The target was the N-terminal SAM-like domain of a phage integrase from Bacillota. The site was a largely helical surface, with aromatic side chains flanked by charged ones.

Target sequence: MKRGFKIEEDALAWEKSYKEHCKKDMSKSFGEFYKNYESDIRPRIKESTWRTKEYVVKYKILPYFKDMPMSSIKPLDVLKWQNGLLEMHNKKGNELSGTYLKTIQSQLSAIFNHAVRYYDLNGNPVKKAGQ

Starting nanobody: QVQLQESGGGTVQPGGSLKLSCSAAPEVFRPSTLFGWFRQAPGQEREFVAGIRWAATSGYYADSVKGRFTISRDNAMNAVYLQMNSVKAEDTAVYYCAANLRRRGRPFSREDIYWGQGTQVTVSS

Backbone model:
């Protein structure tokens, strides 16, 4: 570390610019944010695991959330989405399994946890809605 | 342990262009890491220039450089860049690359920010 710098003023200036940027990012749609999520975590996920996650997001999550701004998604939106999942049926006409439903919900929660951790979203609406 | 190395500094004419590079050890390049450029002119306080999340394709900028400078990153090369266009005499400074290994949910702190040695940029005819 170099001496003679006013490092706390540097941190404050950086934080101001970063917070303005994050606010703009979280006003973007869920679908746009998912691209950031994909870029952020793809290197840490094996190909087969990623394809499973991608399928869940494409067919169970994006149809509901794609166009909603990240910052606008509330626990009630998540509850309505969860109720919609309960009405879905597989190709054989059966309801989705409890295990698969938990997997779908965990994927959405992971995406919001990522936004909270790295993009300063205020909270995870999946956790607030319950599972 | 965390070391950053700038390169690409030099002399450039007003209105010209220059590209700075920053490299670091691979462990610095996590998705959560923020990279930034600061600059310090003689007798001046060091000022923020531009920042980017390692995982992001777009950056954010101080007002004095918006529209003229572009921060970017290259995952394959483990590098962060500052493209300086339409440079002005007031852009003359030592430019520092910085990595911010910030802690989630906390204000940015000097203790999380790591600095390079600096590279001189001089804008003169």
């Amino acid at each position: 570390m170099k001496r003679g710098f006013k490092i706390e003023e540097d941190a404050l200036a950086w934080e101001k610019s970063y917070k303005e940027h994050c606010k703009k990012d979280m006003s973007k749609s869920f679908g746009e944010f998912y691209k950031n999520y994909e870029s952020d975590i793809r290197p840490r996920i094996k190909e087969s695991t990623w394809r499973t996650k991608e399928y869940v997001v494409k067919y169970k999550i994006l149809p509901y959330f794609k166009d909603m701004p990240m910052s606008s998604i509330k626990p009630l939106d998540v509850l309505k989405w969860q109720n919609g999942l309960l009405e879905m049926h597989n190709k054989k006409g059966n309801e989705l399994s409890g295990t698969y439903l938990k997997t779908i919900q965990s994927q959405l929660s992971a995406i919001f946890n990522h936004a909270v951790r790295y993009y300063d979203l205020n909270g995870n609406p999946v956790k607030k809605a319950g599972q | 342990q965390v070391q950053l190395q700038e390169s690409g500094g030099g002399t450039v004419q007003p209105g010209g262009s220059l590209k700075l590079s920053c490299s670091a050890a691979p462990e610095v390049f996590r998705p959560s890491t923020l990279f930034g450029w600061f600059r310090q002119a003689p007798g001046q306080e060091r000022e923020f220039v531009a920042g980017i999340r390692w995982a992001a394709t777009s950056g954010y900028y101080a007002d004095s450089v918006k529209g003229r400078f572009t921060i970017s990153r290259d995952n394959a090369m483990n590098a962060v860049y500052l493209q300086m266009n339409s440079v002005k005499a007031e852009d003359t400074a030592v430019y520092y690359c910085a990595a911010n290994l910030r802690r989630r949910g906390r204000p940015f702190s000097r203790e999380d920010i790591y600095w390079g040695q600096g590279t001189q940029v001089t804008v003169s005819s």

Numbering is sequential along each chain and follows no antibody scheme. Every structure here, like every gain, loss or tie, was computed rather than measured. At the outset, framework and CDR side chains of the binder surrounded target W14 and Y18, while its loops also reached target D40, Y118 and Y119.

Per the run, Y60F+I113L appeared to compromise predicted binding. Binder Y60 had hydrogen-bonded to target W14 and lain against S17, Y18 and H21, while binder I113 touched target A11 and W14. The mutant removed a hydroxyl and moved a branch point, but it could not be placed reliably, so contacts offered no explanation.

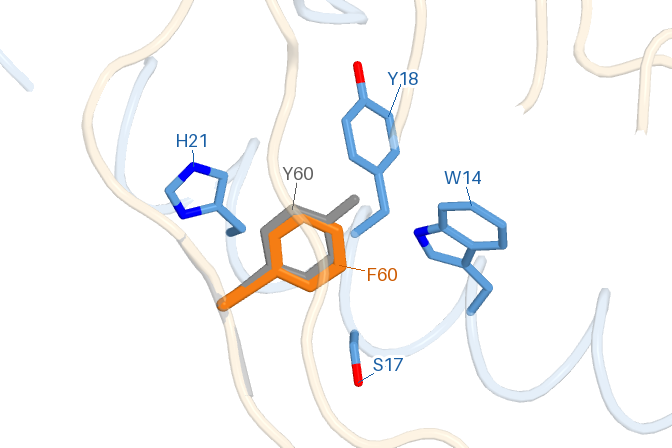
Y60F overlaid on the earlier pose, with the old side chain gray, the new one orange, and target W14, S17, Y18 and H21 blue. These views use one predicted model apiece and draw its polar contacts as dashes; the discussion ignores those that don't recur across predictions.

Our model suggested that S58A+F108Y severely hindered recognition. Binder S58 had only grazed target H21, whereas F108 sat among target A11, W14, E15 and Y18. Burying a hydroxyl there may have been costly, though the mutant gave no trustworthy pose to check.

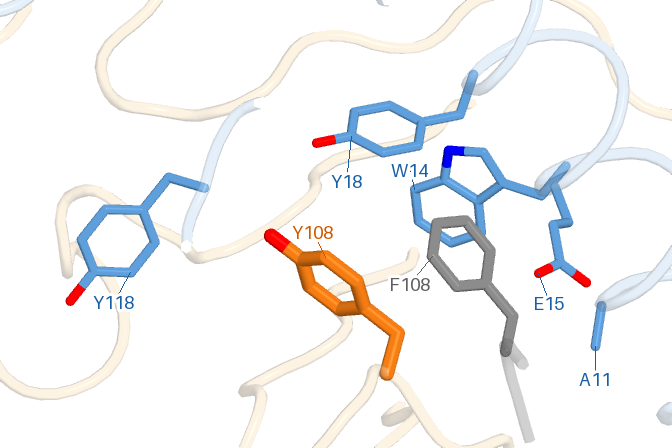
F108Y overlaid on the earlier pose, with target A11, W14, E15 and Y18.

The modelled interface after T57S+R102G was plausibly more stable. Binder T57 had made no lasting contact, but serine hydrogen-bonded to target D40 through both side chain and backbone. Glycine gave up R102's contacts with target Y18 and Y118, and binder R53 gained hydrogen bonds to both. Removing one arginine may have made room for the other, although neither substitution was tested alone. This became the best design so far.

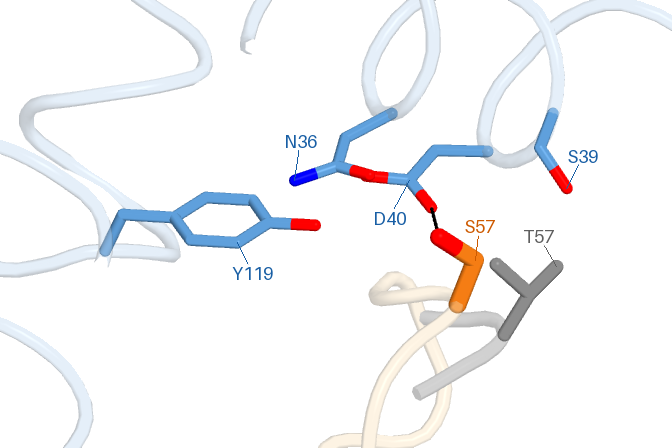
T57S, with the old binder overlaid on the new pose, beside target S39 and D40.

R53Y+G59Q was likely a setback. Tyrosine stayed against target Y18 and Y118 but lost the arginine's hydrogen bond to Y18, and glutamine, like glycine, only skimmed target H21. The pose also shifted, making the cost hard to assign.

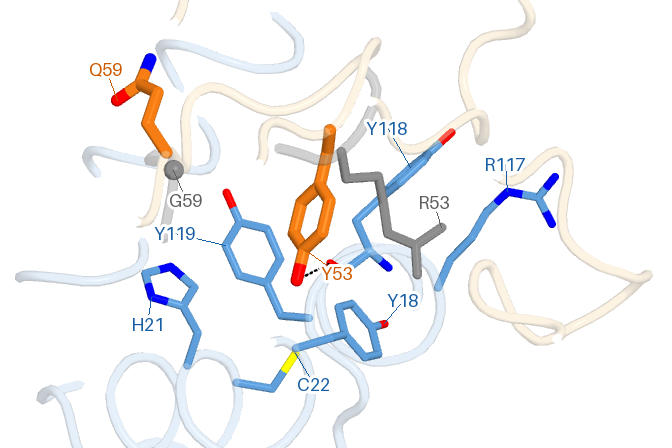
R53Y+G59Q with target Y18, H21 and Y118.

In the run, S32E+S57T appeared to weaken predicted binding. The glutamate brushed target R117 without forming a salt bridge. Threonine rested on target S39 and lacked serine's hydrogen bonds to D40, a possible cost in this setting.

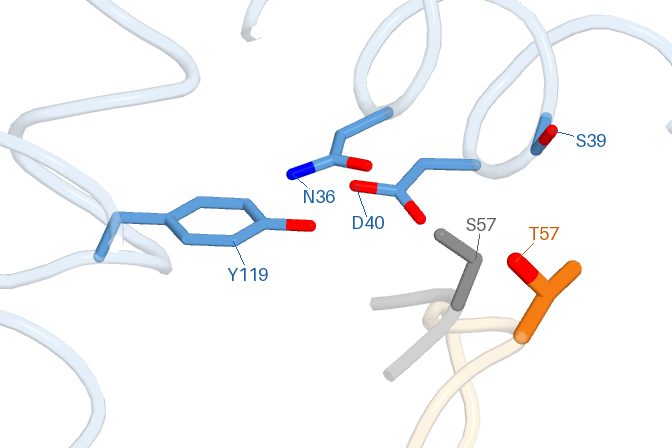
S57T with target N36, S39 and D40.

The model suggested that S57R+Y60R hindered recognition. Binder R57 traded the hydrogen bonds to target D40 for contact with S39 and P43. Binder R60 found a salt bridge with target D25 but left W14, S17 and Y18 as the pose shifted. The new charge pair apparently did not repay those losses.

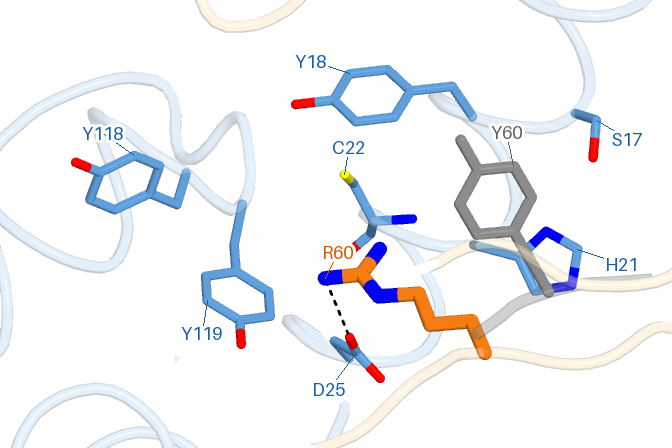
Y60R with target S17, Y18, H21 and D25.

After G36M+F108H, the computed interface was plausibly far less stable. Methionine pressed against target W14 and Y18 where glycine had taken almost no room, and the more polar histidine lost phenylalanine's contact with target E15. The binder adopted a different pose, suggesting that the original fit could not accommodate the pair.

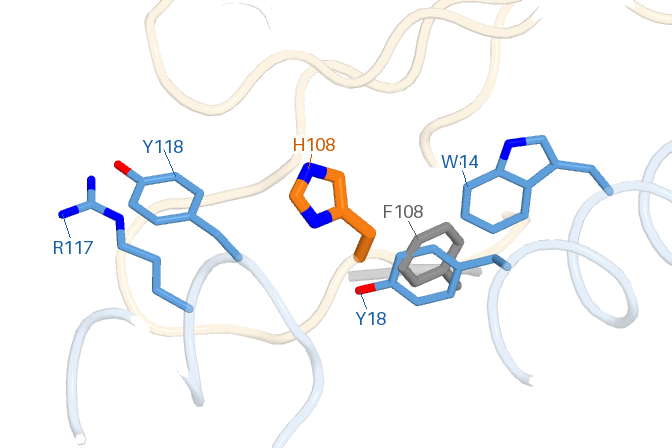
F108H, with the old binder overlaid on the new pose, beside target W14 and Y18.

F108W+I113Q was likely a major setback. Both residues kept their target neighbors, but the pose moved and binder Y60 lost its packing against target W14 and S17. A larger ring, or an amide in a hydrophobic spot, may have disturbed the surrounding fit.

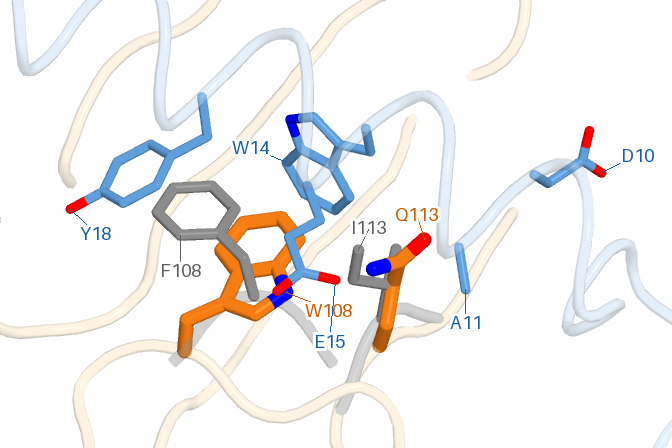
F108W+I113Q, with the old binder overlaid on the new pose, beside target A11, W14, E15 and Y18.

Per the run, R53M+A56S appeared neutral. Methionine still lay against target Y18 and Y118, without arginine's hydrogen bonds, while serine turned alanine's contact with target Y119 into a hydrogen bond. Gains and losses may have cancelled, and neither substitution was kept.

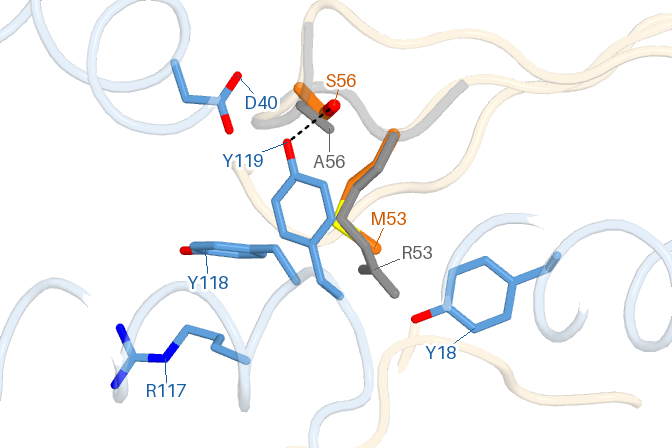
R53M+A56S with target Y18, Y118 and Y119.

Our model suggested that L34M+A56V enhanced recognition. Methionine kept leucine's contacts with target W14 and Y18, and valine reached target D40 as well as Y119. Elsewhere, binder R110 gained a salt bridge with target E15. Slightly better filling by nonpolar side chains could explain the gain, and both substitutions were carried forward.

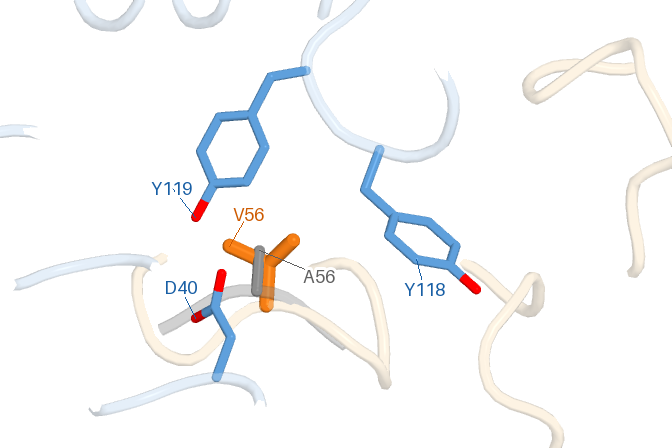
A56V with target D40, Y118 and Y119.

The predicted interface after A55G+V56A was plausibly much less stable. Binder A55 had touched target Y118, and V56 had spanned target D40 and Y119, but their smaller replacements hardly reached D40. Binder S57 also lost its backbone hydrogen bond to that aspartate. Trimming both side chains probably left CDR2 underpacked and more flexible.

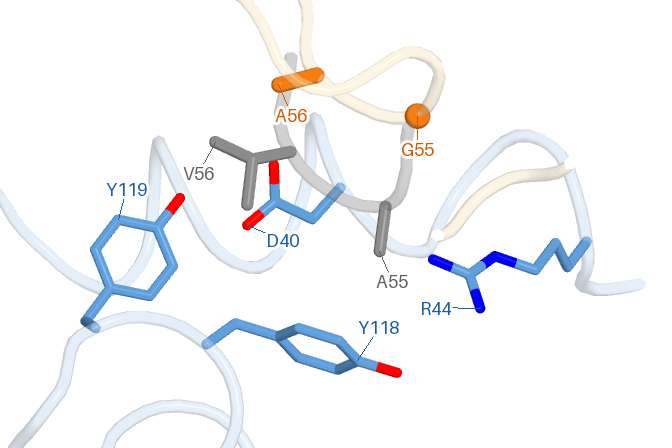
A55G+V56A with target D40, Y118 and Y119.

R53Y+S57T was likely an improvement. Tyrosine lay against target Y18 and Y118, giving up arginine's hydrogen bond to Y18. Threonine this time preserved serine's bonds to target D40 and added one to S39. Each substitution had appeared in a losing mutant, with a different partner and before binder M34 and V56 were present, so context seemed to matter. This became the best design so far.

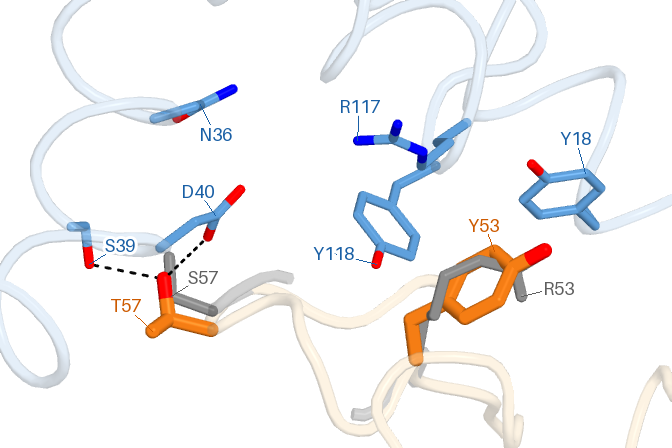
R53Y+S57T with target Y18, S39, D40 and Y118.

According to the run, T57N+A98L appeared to reduce predicted binding. Asparagine held on to target S39 but lost the side-chain hydrogen bond to D40. Leucine touched target W14 as alanine had, adding bulk without finding a new partner.

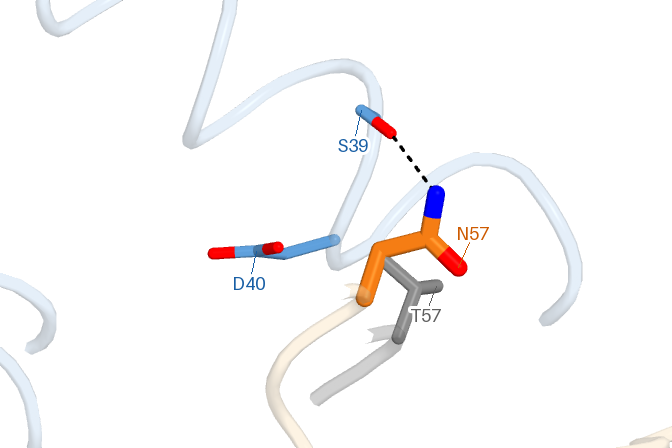
T57N with target S39 and D40.

The model suggested that V56F+G59L greatly hindered recognition. Phenylalanine reached target H114 but left Y119, and leucine lost glycine's faint contact with target H21. The pose shifted and binder A55 came away from target Y118, perhaps because CDR2 had become too bulky to seat as before.

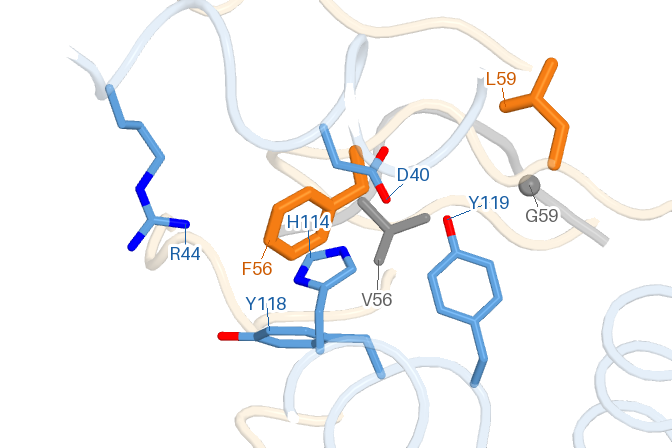
V56F+G59L with target D40, H114, Y118 and Y119.

With Y60L+R110Y, the modelled interface was plausibly less stable. Leucine retained target S17, Y18 and H21 but lost both packing and hydrogen bonding to W14. Binder Y110 kept arginine's contact with target I7 and added a hydrogen bond to E8, seemingly too little compensation.

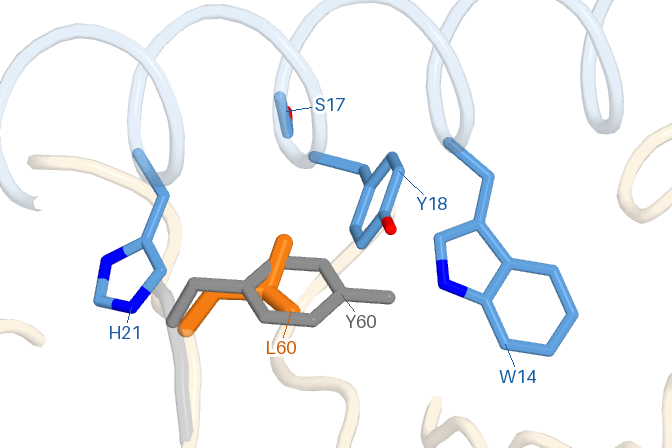
Y60L with target W14, S17, Y18 and H21.

Y60F+F108I was likely a wash, and was not kept. Binder F60 lost the hydrogen bond to target W14 but preserved the ring's contacts, suggesting that the hydroxyl was dispensable here. Isoleucine stayed against target W14 and E15, exchanged Y18 for A11, and gained a backbone hydrogen bond to E15.

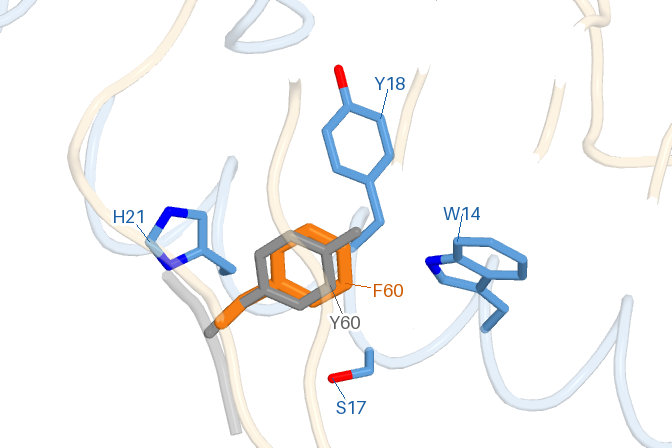
Y60F with target W14, S17, Y18 and H21.

Per the run, S58Q+A98V appeared to make no real difference. Glutamine swapped serine's glancing contacts for equally faint ones with target N36 and D40. Valine met target W14 as alanine had, while binder I113 lost its contact with that ring. The best design so far stood.

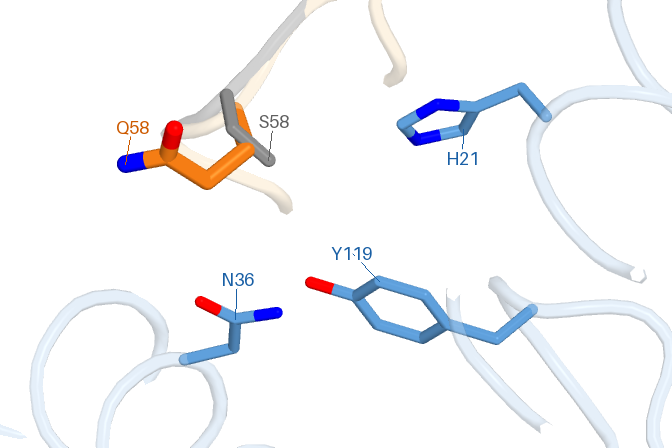
S58Q with target H21, N36 and Y119.

The best design overall carried L34M+R53Y+A56V+R102G, with position 57 back at its original threonine. It was predicted to bind far better than the starting nanobody, and its interface was modelled with confidence.

Final sequence: QVQLQESGGGTVQPGGSLKLSCSAAPEVFRPSTMFGWFRQAPGQEREFVAGIYWAVTSGYYADSVKGRFTISRDNAMNAVYLQMNSVKAEDTAVYYCAANLGRRGRPFSREDIYWGQGTQVTVSS

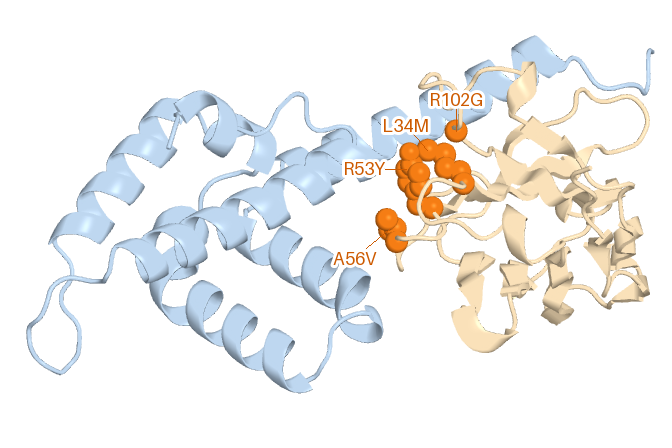
The final complex, with the target pale blue, the binder pale orange and side chains differing from the start as orange spheres.

Taken together, the predictions favored a snug hydrophobic enclosure for target W14 and Y18, built from binder M34, F38, F48, Y60, A98, F108 and I113, with a salt bridge from binder R46 to target D10 alongside. Binder position 60 did best with an aromatic ring, and 108 with a nonpolar side chain no larger than phenylalanine. Toward target S39, D40, Y118 and Y119, they favored a closely fitted CDR2: tyrosine at 53, alanine at 55, valine at 56 and a small hydroxyl-bearing residue at 57, accompanied by glycine at 102 in CDR3. Because substitutions came in pairs, these individual preferences remained inferences. The changes to avoid, by the same predictions, were polar or larger rings at 108, loss of the ring at 60, bulk at glycines 36 and 59, and either trimming or overfilling the loop at 55 and 56.